Editing a minibinder against bacterial acyl carrier protein

Target, bacterial acyl carrier protein: MSSELRDKIIQFIYDEYVDDGTEVDDNTPLISSGLVDSFSMVSLKMYLEQEFEIEIDDDEASTEEFETVSRIQSLVNRKLQERQ

Starting binder: QGLSRREQEREFIRESRPFFKEVEAKARESGNGISREEVREMLEEFAKEHPDEFEDMFERLIRLFIKFFFARQ

Folding the sequences together gives this model.
Amino acid sequence: MSSELRDKIIQFIYDEYVDDGTEVDDNTPLISSGLVDSFSMVSLKMYLEQEFEIEIDDDEASTEEFETVSRIQSLVNRKLQERQ
Amino acid sequence: QGLSRREQEREFIRESRPFFKEVEAKARESGNGISREEVREMLEEFAKEHPDEFEDMFERLIRLFIKFFFARQ
């Protein structure tokens, strides 16, 4: 689950936002670096909700929570545990 | 047709991306002077050209886009 989740998040970021060969790992700054712009954050939030059948409150979807893949993974895991 | 509801929503989001990117570029050209209301008005003009069947989804996209755009300023 955790590595599969990580891989899905990274793949989505590559498919949607990275077009210059920048490498993305668990700790790459996504928001402060400019890799993920405003629409990209909306798209990512909706992707995560749809792919994993979770609800991320608008207040939970912050620049701090989406700054790295590691933080996003933690958020999704927390929402999945709440669903169970 | 043949797409699930989730796939239809995802496709609508992808199709909306060029429009939101254009609005973001115009908003950045305005510098510090552009307001949430001005950005919403730009996005709502696009919404008038779309079928009502996606109105709720488009409103959600607008709300979240404005939230994230101004959080990054």
């Amino acid at each position: 689950m955790s590595s599969e989740l990580r891989d899905k998040i990274i793949q989505f970021i590559y498919d949607e936002y990275v077009d210059d060969g920048t490498e993305v790992d668990d700790n790459t700054p996504l928001i402060s670096s400019g890799l993920v712009d405003s629409f990209s954050m909306v798209s990512l939030k909706m992707y995560l909700e749809q792919e994993f059948e979770i609800e991320i409150d608008d207040d939970e979807a912050s620049t701090e929570e989406f700054e790295t893949v590691s933080r996003i993974q933690s958020l999704v895991n927390r929402k999945l545990q709440e669903r169970q | 047709q043949g797409l699930s509801r989730r796939e239809q929503e995802r496709e609508f989001i992808r199709e909306s991306r060029p429009f939101f990117k254009e609005v973001e570029a115009k908003a950045r050209e305005s510098g510090n002077g552009i307001s949430r209301e001005e950005v919403r008005e730009m996005l709502e003009e696009f919404a008038k050209e779309h079928p009502d069947e996606f109105e709720d989804m488009f409103e959600r996209l607008i709300r979240l886009f404005i939230k994230f755009f101004f959080a990054r300023q």

Every structure and outcome here reflects a computed view of the interface, and none was measured in a lab.

Round 1 made the binder edits R17K and F65H, and predicted binding was reduced. In the starting design, R17 on helix 1 lay against target Y17 and F39 and hydrogen-bonded to target S40, while F65 on helix 3 covered target S38 and F39. The variant could not be placed reliably. Lysine lacks arginine's flat, branched tip and histidine is more polar than phenylalanine, so either edit may have loosened the fit around target F39.

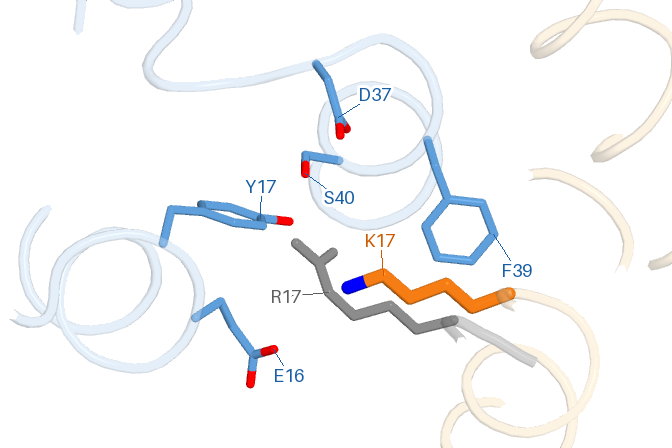
R17K is shown near target Y17, F39 and S40, with the old side chain gray, the new one orange and target residues blue. Here and below, any dashes link polar atoms that lie close in one sampled model; the text goes by what most predictions agree on, which may be fewer bonds.

Round 2 tried R6Q and L64F on the starting design, which reduced predicted binding. Binder R6 had formed a salt bridge with target E53, and L64 had nestled among target V42, K45 and D58. No dependable complex emerged. Glutamine gave up the charge and phenylalanine may have been too bulky, but their effects could not be separated.

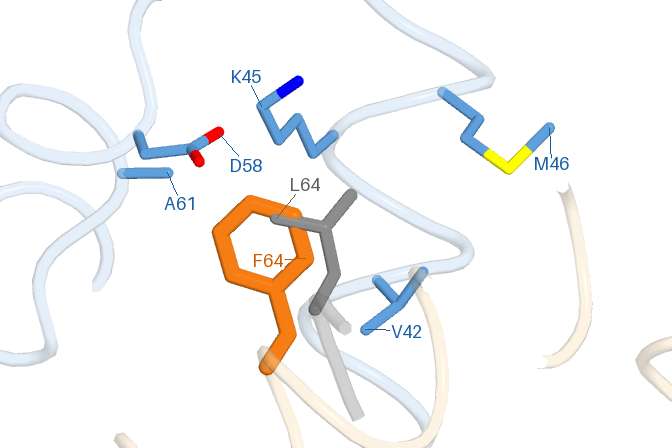
L64F is shown among target V42, K45, M46, D58 and A61.

Round 3 paired E24W with F65I. Predicted binding was reduced, leaving the starting design as the current lead. Binder E24 had hydrogen-bonded to target S38 while sitting near the like charge of target D37. Tryptophan removed that charge but added considerable bulk, and isoleucine took away the ring that had covered target F39. Either could have spoiled the fit, though the variant's position was too uncertain to tell.

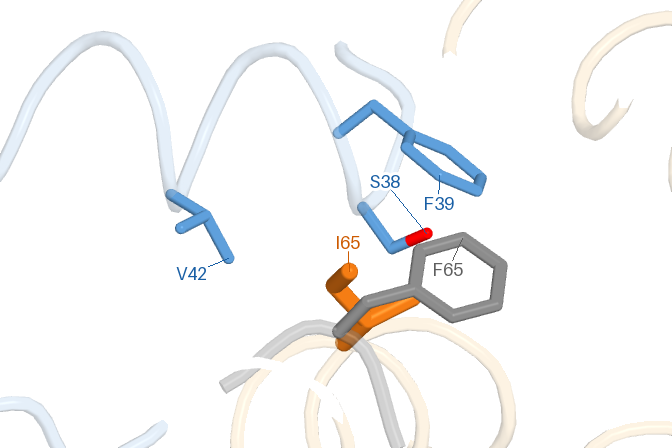
F65I is shown beside target S38, F39 and V42.

Round 4 combined R6E, R10N and R60V, left predicted binding about unchanged, and was not kept. The binder's arginines had made salt bridges with target E53, E51 and E49, respectively. Afterwards E6 rested on target Q50, N10 hydrogen-bonded to it in place of binder E9, and V60 only grazed target M46. Some helix 1 packing on target S43 and Y17 also disappeared. The bridges seemed dispensable, although new contacts, or relief of the repulsion between binder R60 and target K45, may have offset their loss.

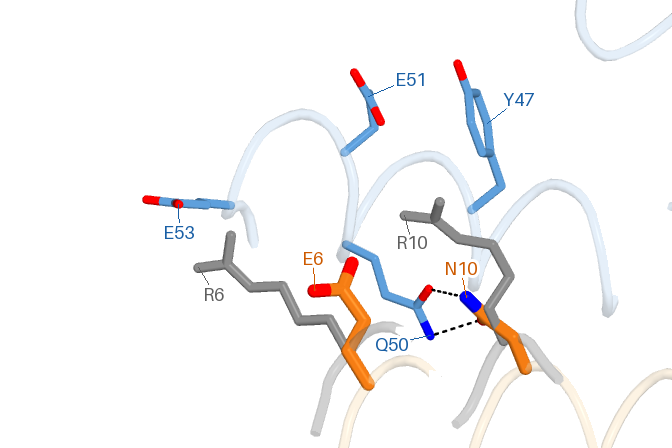
R10N and R6E are shown with target Y47, Q50, E51 and E53.

With R10L, E24D and F69H in round 5, predicted binding was reduced, and the edits were dropped. Leucine could not keep binder R10's salt bridge to target E51, though round 4 had tolerated that loss. Aspartate retained E24's charge with less reach toward target S38, and histidine replaced a ring that had only brushed that serine. Without a trustworthy model of the complex, the cause stayed open.

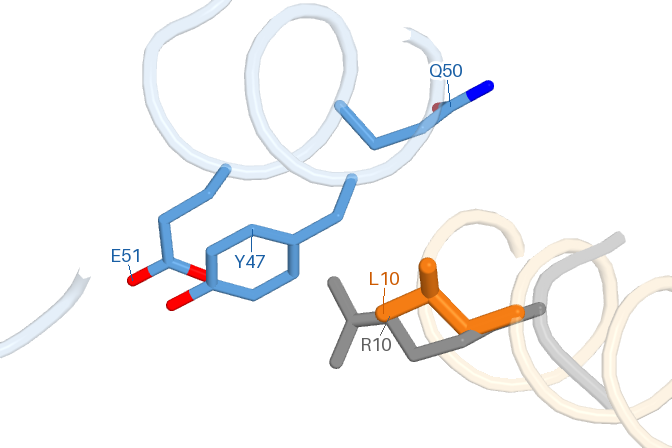
R10L is shown near target Y47, Q50 and E51.

Round 6 introduced S35T, L61M and R72M. Predicted binding improved, and this variant became the current lead. Binder L61 had touched only target M46, whereas M61 also reached F39 and V42. R72 had lain on target D37 and hydrogen-bonded to the backbone of V36; M72 instead spread across target I31, D37, S38, M41 and T63. Flexible, nonpolar methionines plausibly followed this surface better, outweighing the lost hydrogen bonds, including binder K67's to the backbone of target D58. Binder loop position 35 made no lasting contact, and no edit was tested alone.

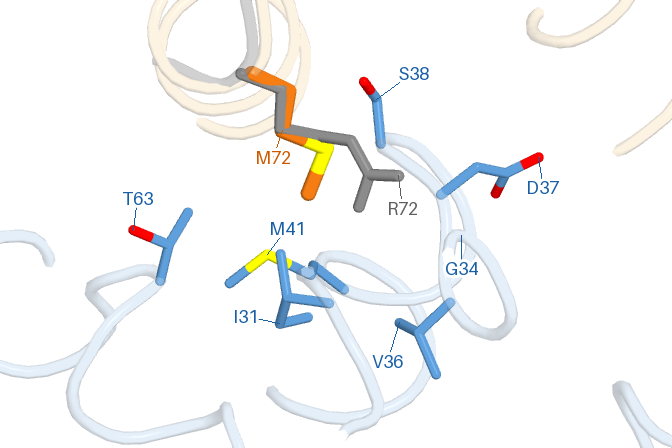
R72M is shown with target I31, V36, D37, S38, M41 and T63.

Round 7 tested K21R and E24H, with predicted binding essentially unchanged and neither edit kept. Binder K21's salt bridge to target D37 gave way to glancing contact between R21 and target E16 and D37, and binder I13 slipped off target F39. H24 merely skimmed target S38 but removed a negative charge beside D37. Losing an attraction and a repulsion together may have evened out.

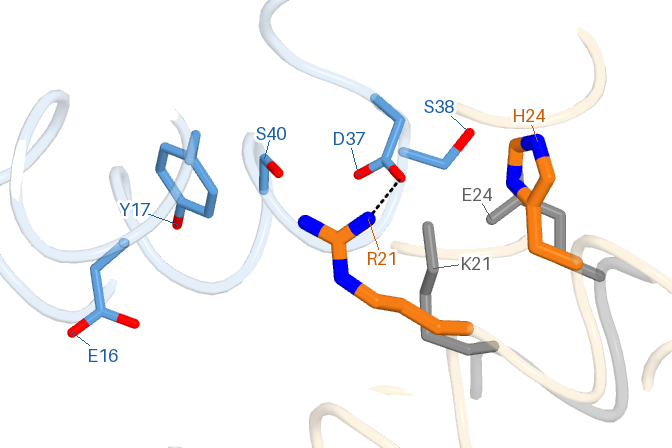
K21R and E24H are shown near target E16, D37 and S38.

In round 8, L64K and M72I reduced predicted binding and were discarded. Binder K64 still lay against target V42 and K45 and gained a salt bridge with D58, while binder E24 recovered its hydrogen bond to target S38. However, I72 kept only target T63 from methionine's broad footprint. The shorter reach at 72, or the cost of putting a charge beside nonpolar target V42, probably outweighed the polar gains.

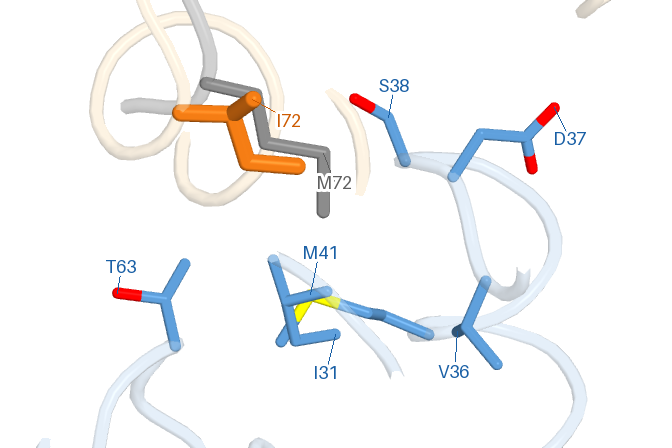
M72I is shown with target I31, D37, S38, M41 and T63.

Round 9 brought R60E and K67M, which improved predicted binding and were carried into the current lead. Binder R60 had by then only grazed target M46, and E60 settled against it. M67 leaned on target D58 as K67 had. Elsewhere, binder E24 regained its hydrogen bond to target S38, while M72 lost target M41 and T63. These mixed shifts did not clearly explain the gain. Removing positive charge near target K45 was one possible contribution.

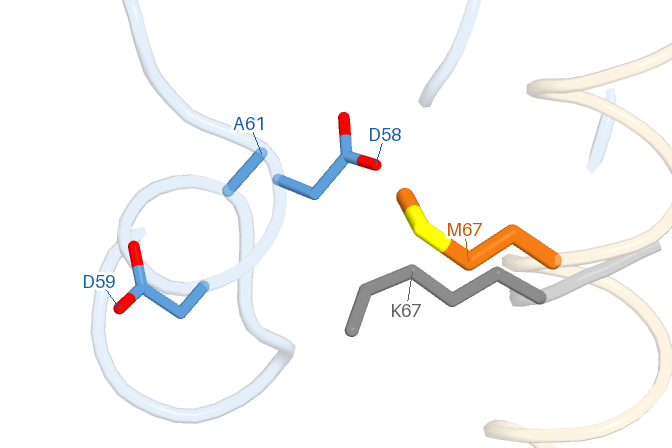
K67M is shown beside target D58, D59 and A61.

Round 10 made F20L and L64R. Predicted binding was sharply reduced, and the current lead stood. Binder F20 had rested on target F39, and L64 on target V42 and K45; the variant found no convincing placement. Leucine at 20 removed an aromatic partner for target F39, while arginine at 64 brought a long, positive side chain to a site bordered by a lysine. Both were plausible causes.

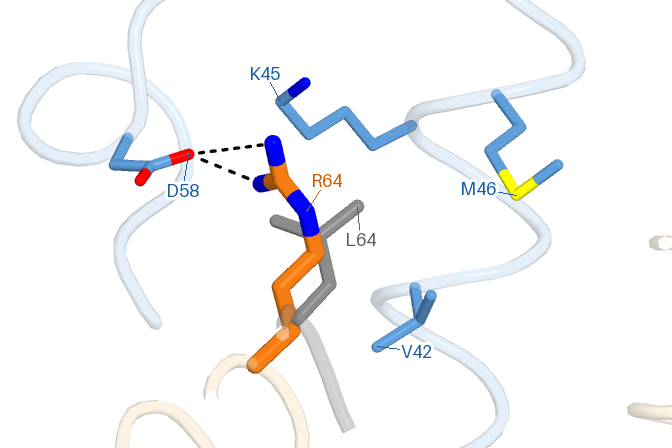
L64R is shown among target V42, K45, M46 and D58.

After E24R and R63Q in round 11, predicted binding was greatly reduced, so both were set aside. Binder E24 had hydrogen-bonded to target S38, and R63 had formed a salt bridge with target D58. Arginine at 24 might have been expected to attract target D37, but no reliable arrangement was found. It may have been too large for the site, or neutral glutamine at 63 may have cost an important anchor.

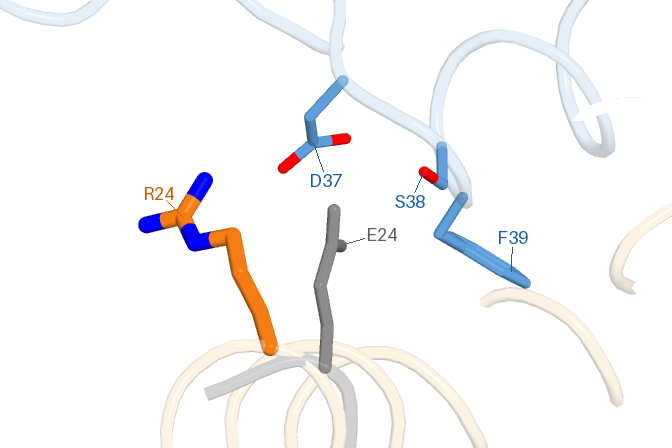
E24R is shown near target D37, S38 and F39, with the variant laid onto the earlier design's pose.

Round 12 tried R10M with L64I and was not kept, as predicted binding was reduced. Binder M10 stayed on target Y47 but lost the salt bridge to E51. I64 met target V42 and K45 as leucine had, yet its helix 3 neighbours shifted: F65 left target F39, F68 left target V42, and M67 moved from target D58 to A61. Binder E60 paired with target K45 but also approached the like charge of E49. Isoleucine branches close to the backbone and may have disturbed how the helix sat.

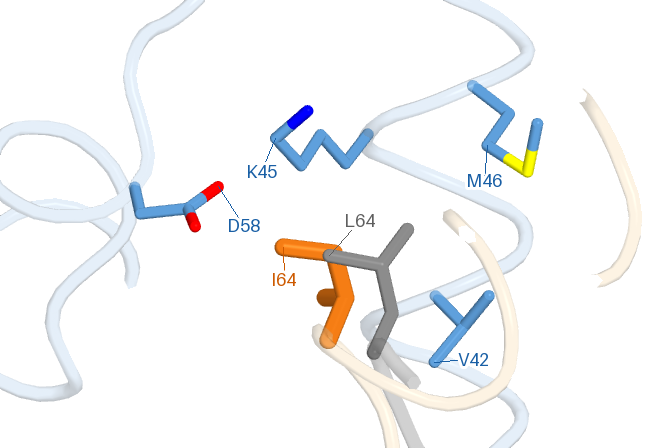
L64I is shown with target V42, K45, M46 and D58.

Round 13 combined R28K, L64F and F69L. These reduced predicted binding, and the current lead remained. Binder F64 kept target K45 and reached D58 and A61, but lost V42. L69 made a backbone hydrogen bond to target S38, E60 again drew near target K45 and E49, and binder position 28 stayed clear of the interface. Together with round 2, this suggested that a ring fitted position 64 less well than leucine, although other edits accompanied it both times.

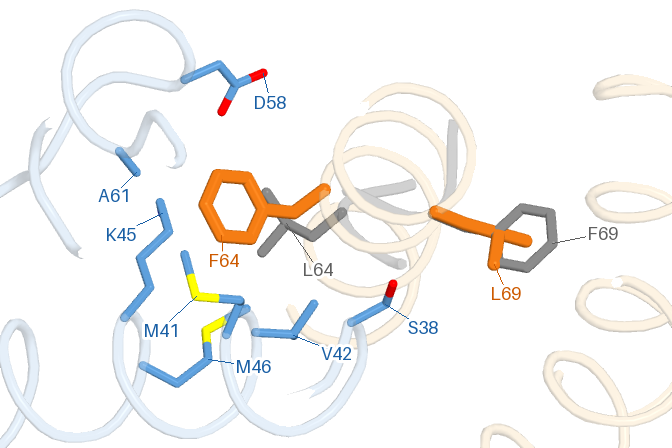
L64F and F69L are shown with target S38, V42, K45, D58 and A61.

Round 14 made Q1S and K48P, and predicted binding improved, so both joined the current lead. These binder loop positions had no persistent contact with the target before or after, and the contacts did not explain the result. Proline restricts the backbone and might have steadied its loop, but that was conjecture, and its effect was not separated from the serine's.

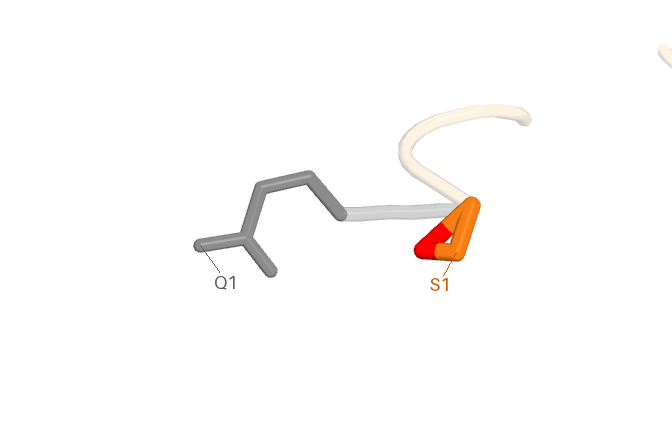
Q1S is shown with the old binder laid onto the new pose and no target residue close enough to draw.

In round 15, E11I and E55K left predicted binding about the same and were not adopted. Binder position 11 on helix 1 and position 55 on helix 3 did not engage the target in either form. That probably explained why removing one charge and reversing another made so little difference.

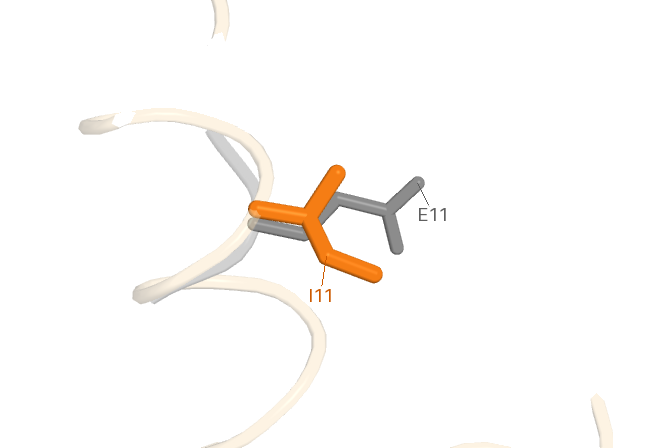
E11I is shown with no target residue close enough to draw.

Round 16 tested F69A and A71G; predicted binding was reduced and neither was retained. Binder position 69 brushed target S38 before and after, while G71 lost alanine's faint contact with target T63. Elsewhere, binder E24 lost its hydrogen bond to target S38, and both E24 and M72 drew away from target D37, although R6 gained a salt bridge with target E51. Removing a large side chain and adding helix-weakening glycine may have loosened the end of helix 3.

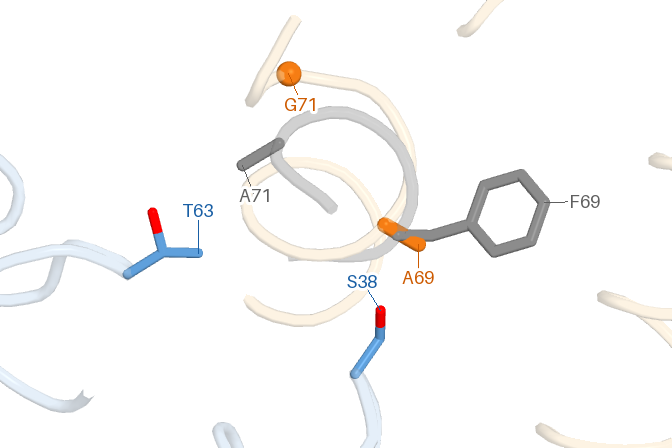
F69A and A71G are shown near target S38 and T63.

Round 17 paired E9N with R10M. Predicted binding was effectively unchanged, so the current lead was kept. Binder E9 had hardly reached target Q50, whereas N9 lay against it and formed a hydrogen bond. M10 kept target Y47 and added F12, R6 settled on target Q50 and E51, and L64 reached target M46. The extra contacts brought no clear benefit. Tolerance of R10M here pointed to L64I as the likelier problem in round 12.

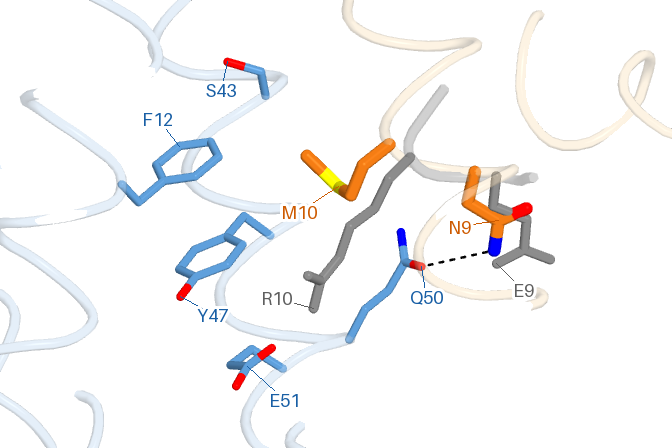
R10M and E9N are shown with target F12, Y47, Q50 and E51.

The best design overall came from round 14 and carried Q1S, S35T, K48P, R60E, L61M, K67M and R72M. Its predicted binding was greatly improved over the start, and its interface was modelled with confidence.

Final binder: SGLSRREQEREFIRESRPFFKEVEAKARESGNGITREEVREMLEEFAPEHPDEFEDMFEEMIRLFIMFFFAMQ

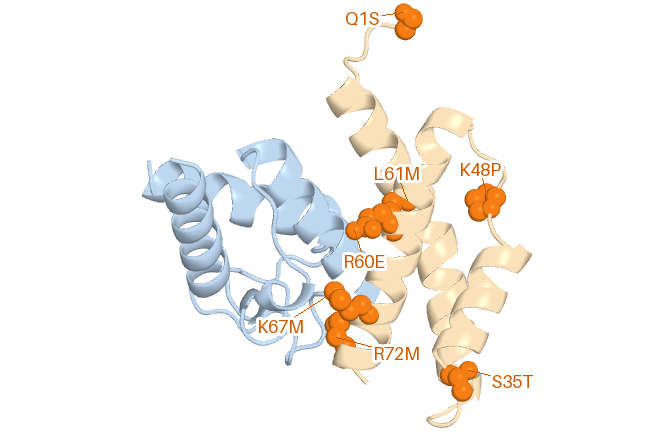
The whole final complex is shown with the target pale blue, the binder pale orange and side chains that differ from the start as orange spheres.

The predictions favored a binder that covered target F39, M41, V42 and M46 with well-fitting, largely nonpolar side chains. Binder I13, R17, F20, M61 and F65 surrounded target F39, while L64 and F68 covered target V42. Methionines at binder 61 and 72 arrived together with broader packing, and E60 with M67 helped as a pair. At the rim, binder R6, K21 and R63 kept salt bridges to target E53, D37 and D58, though positions 6, 9, 10 and 21 tolerated some substitutions. The gain from S1 with P48 suggested that loops outside the interface also mattered.

The predictions also favored keeping leucine at binder 64, where every variant with a charged, aromatic or beta-branched replacement lost ground. They argued against replacing the phenylalanines at 20, 65 and 69, shortening M72, putting glycine in helix 3, or placing tryptophan or arginine at 24. Each caution was an inference from combined edits. Overall, they favored preserving the fit around target F39 and V42 over adding polar contacts at its expense.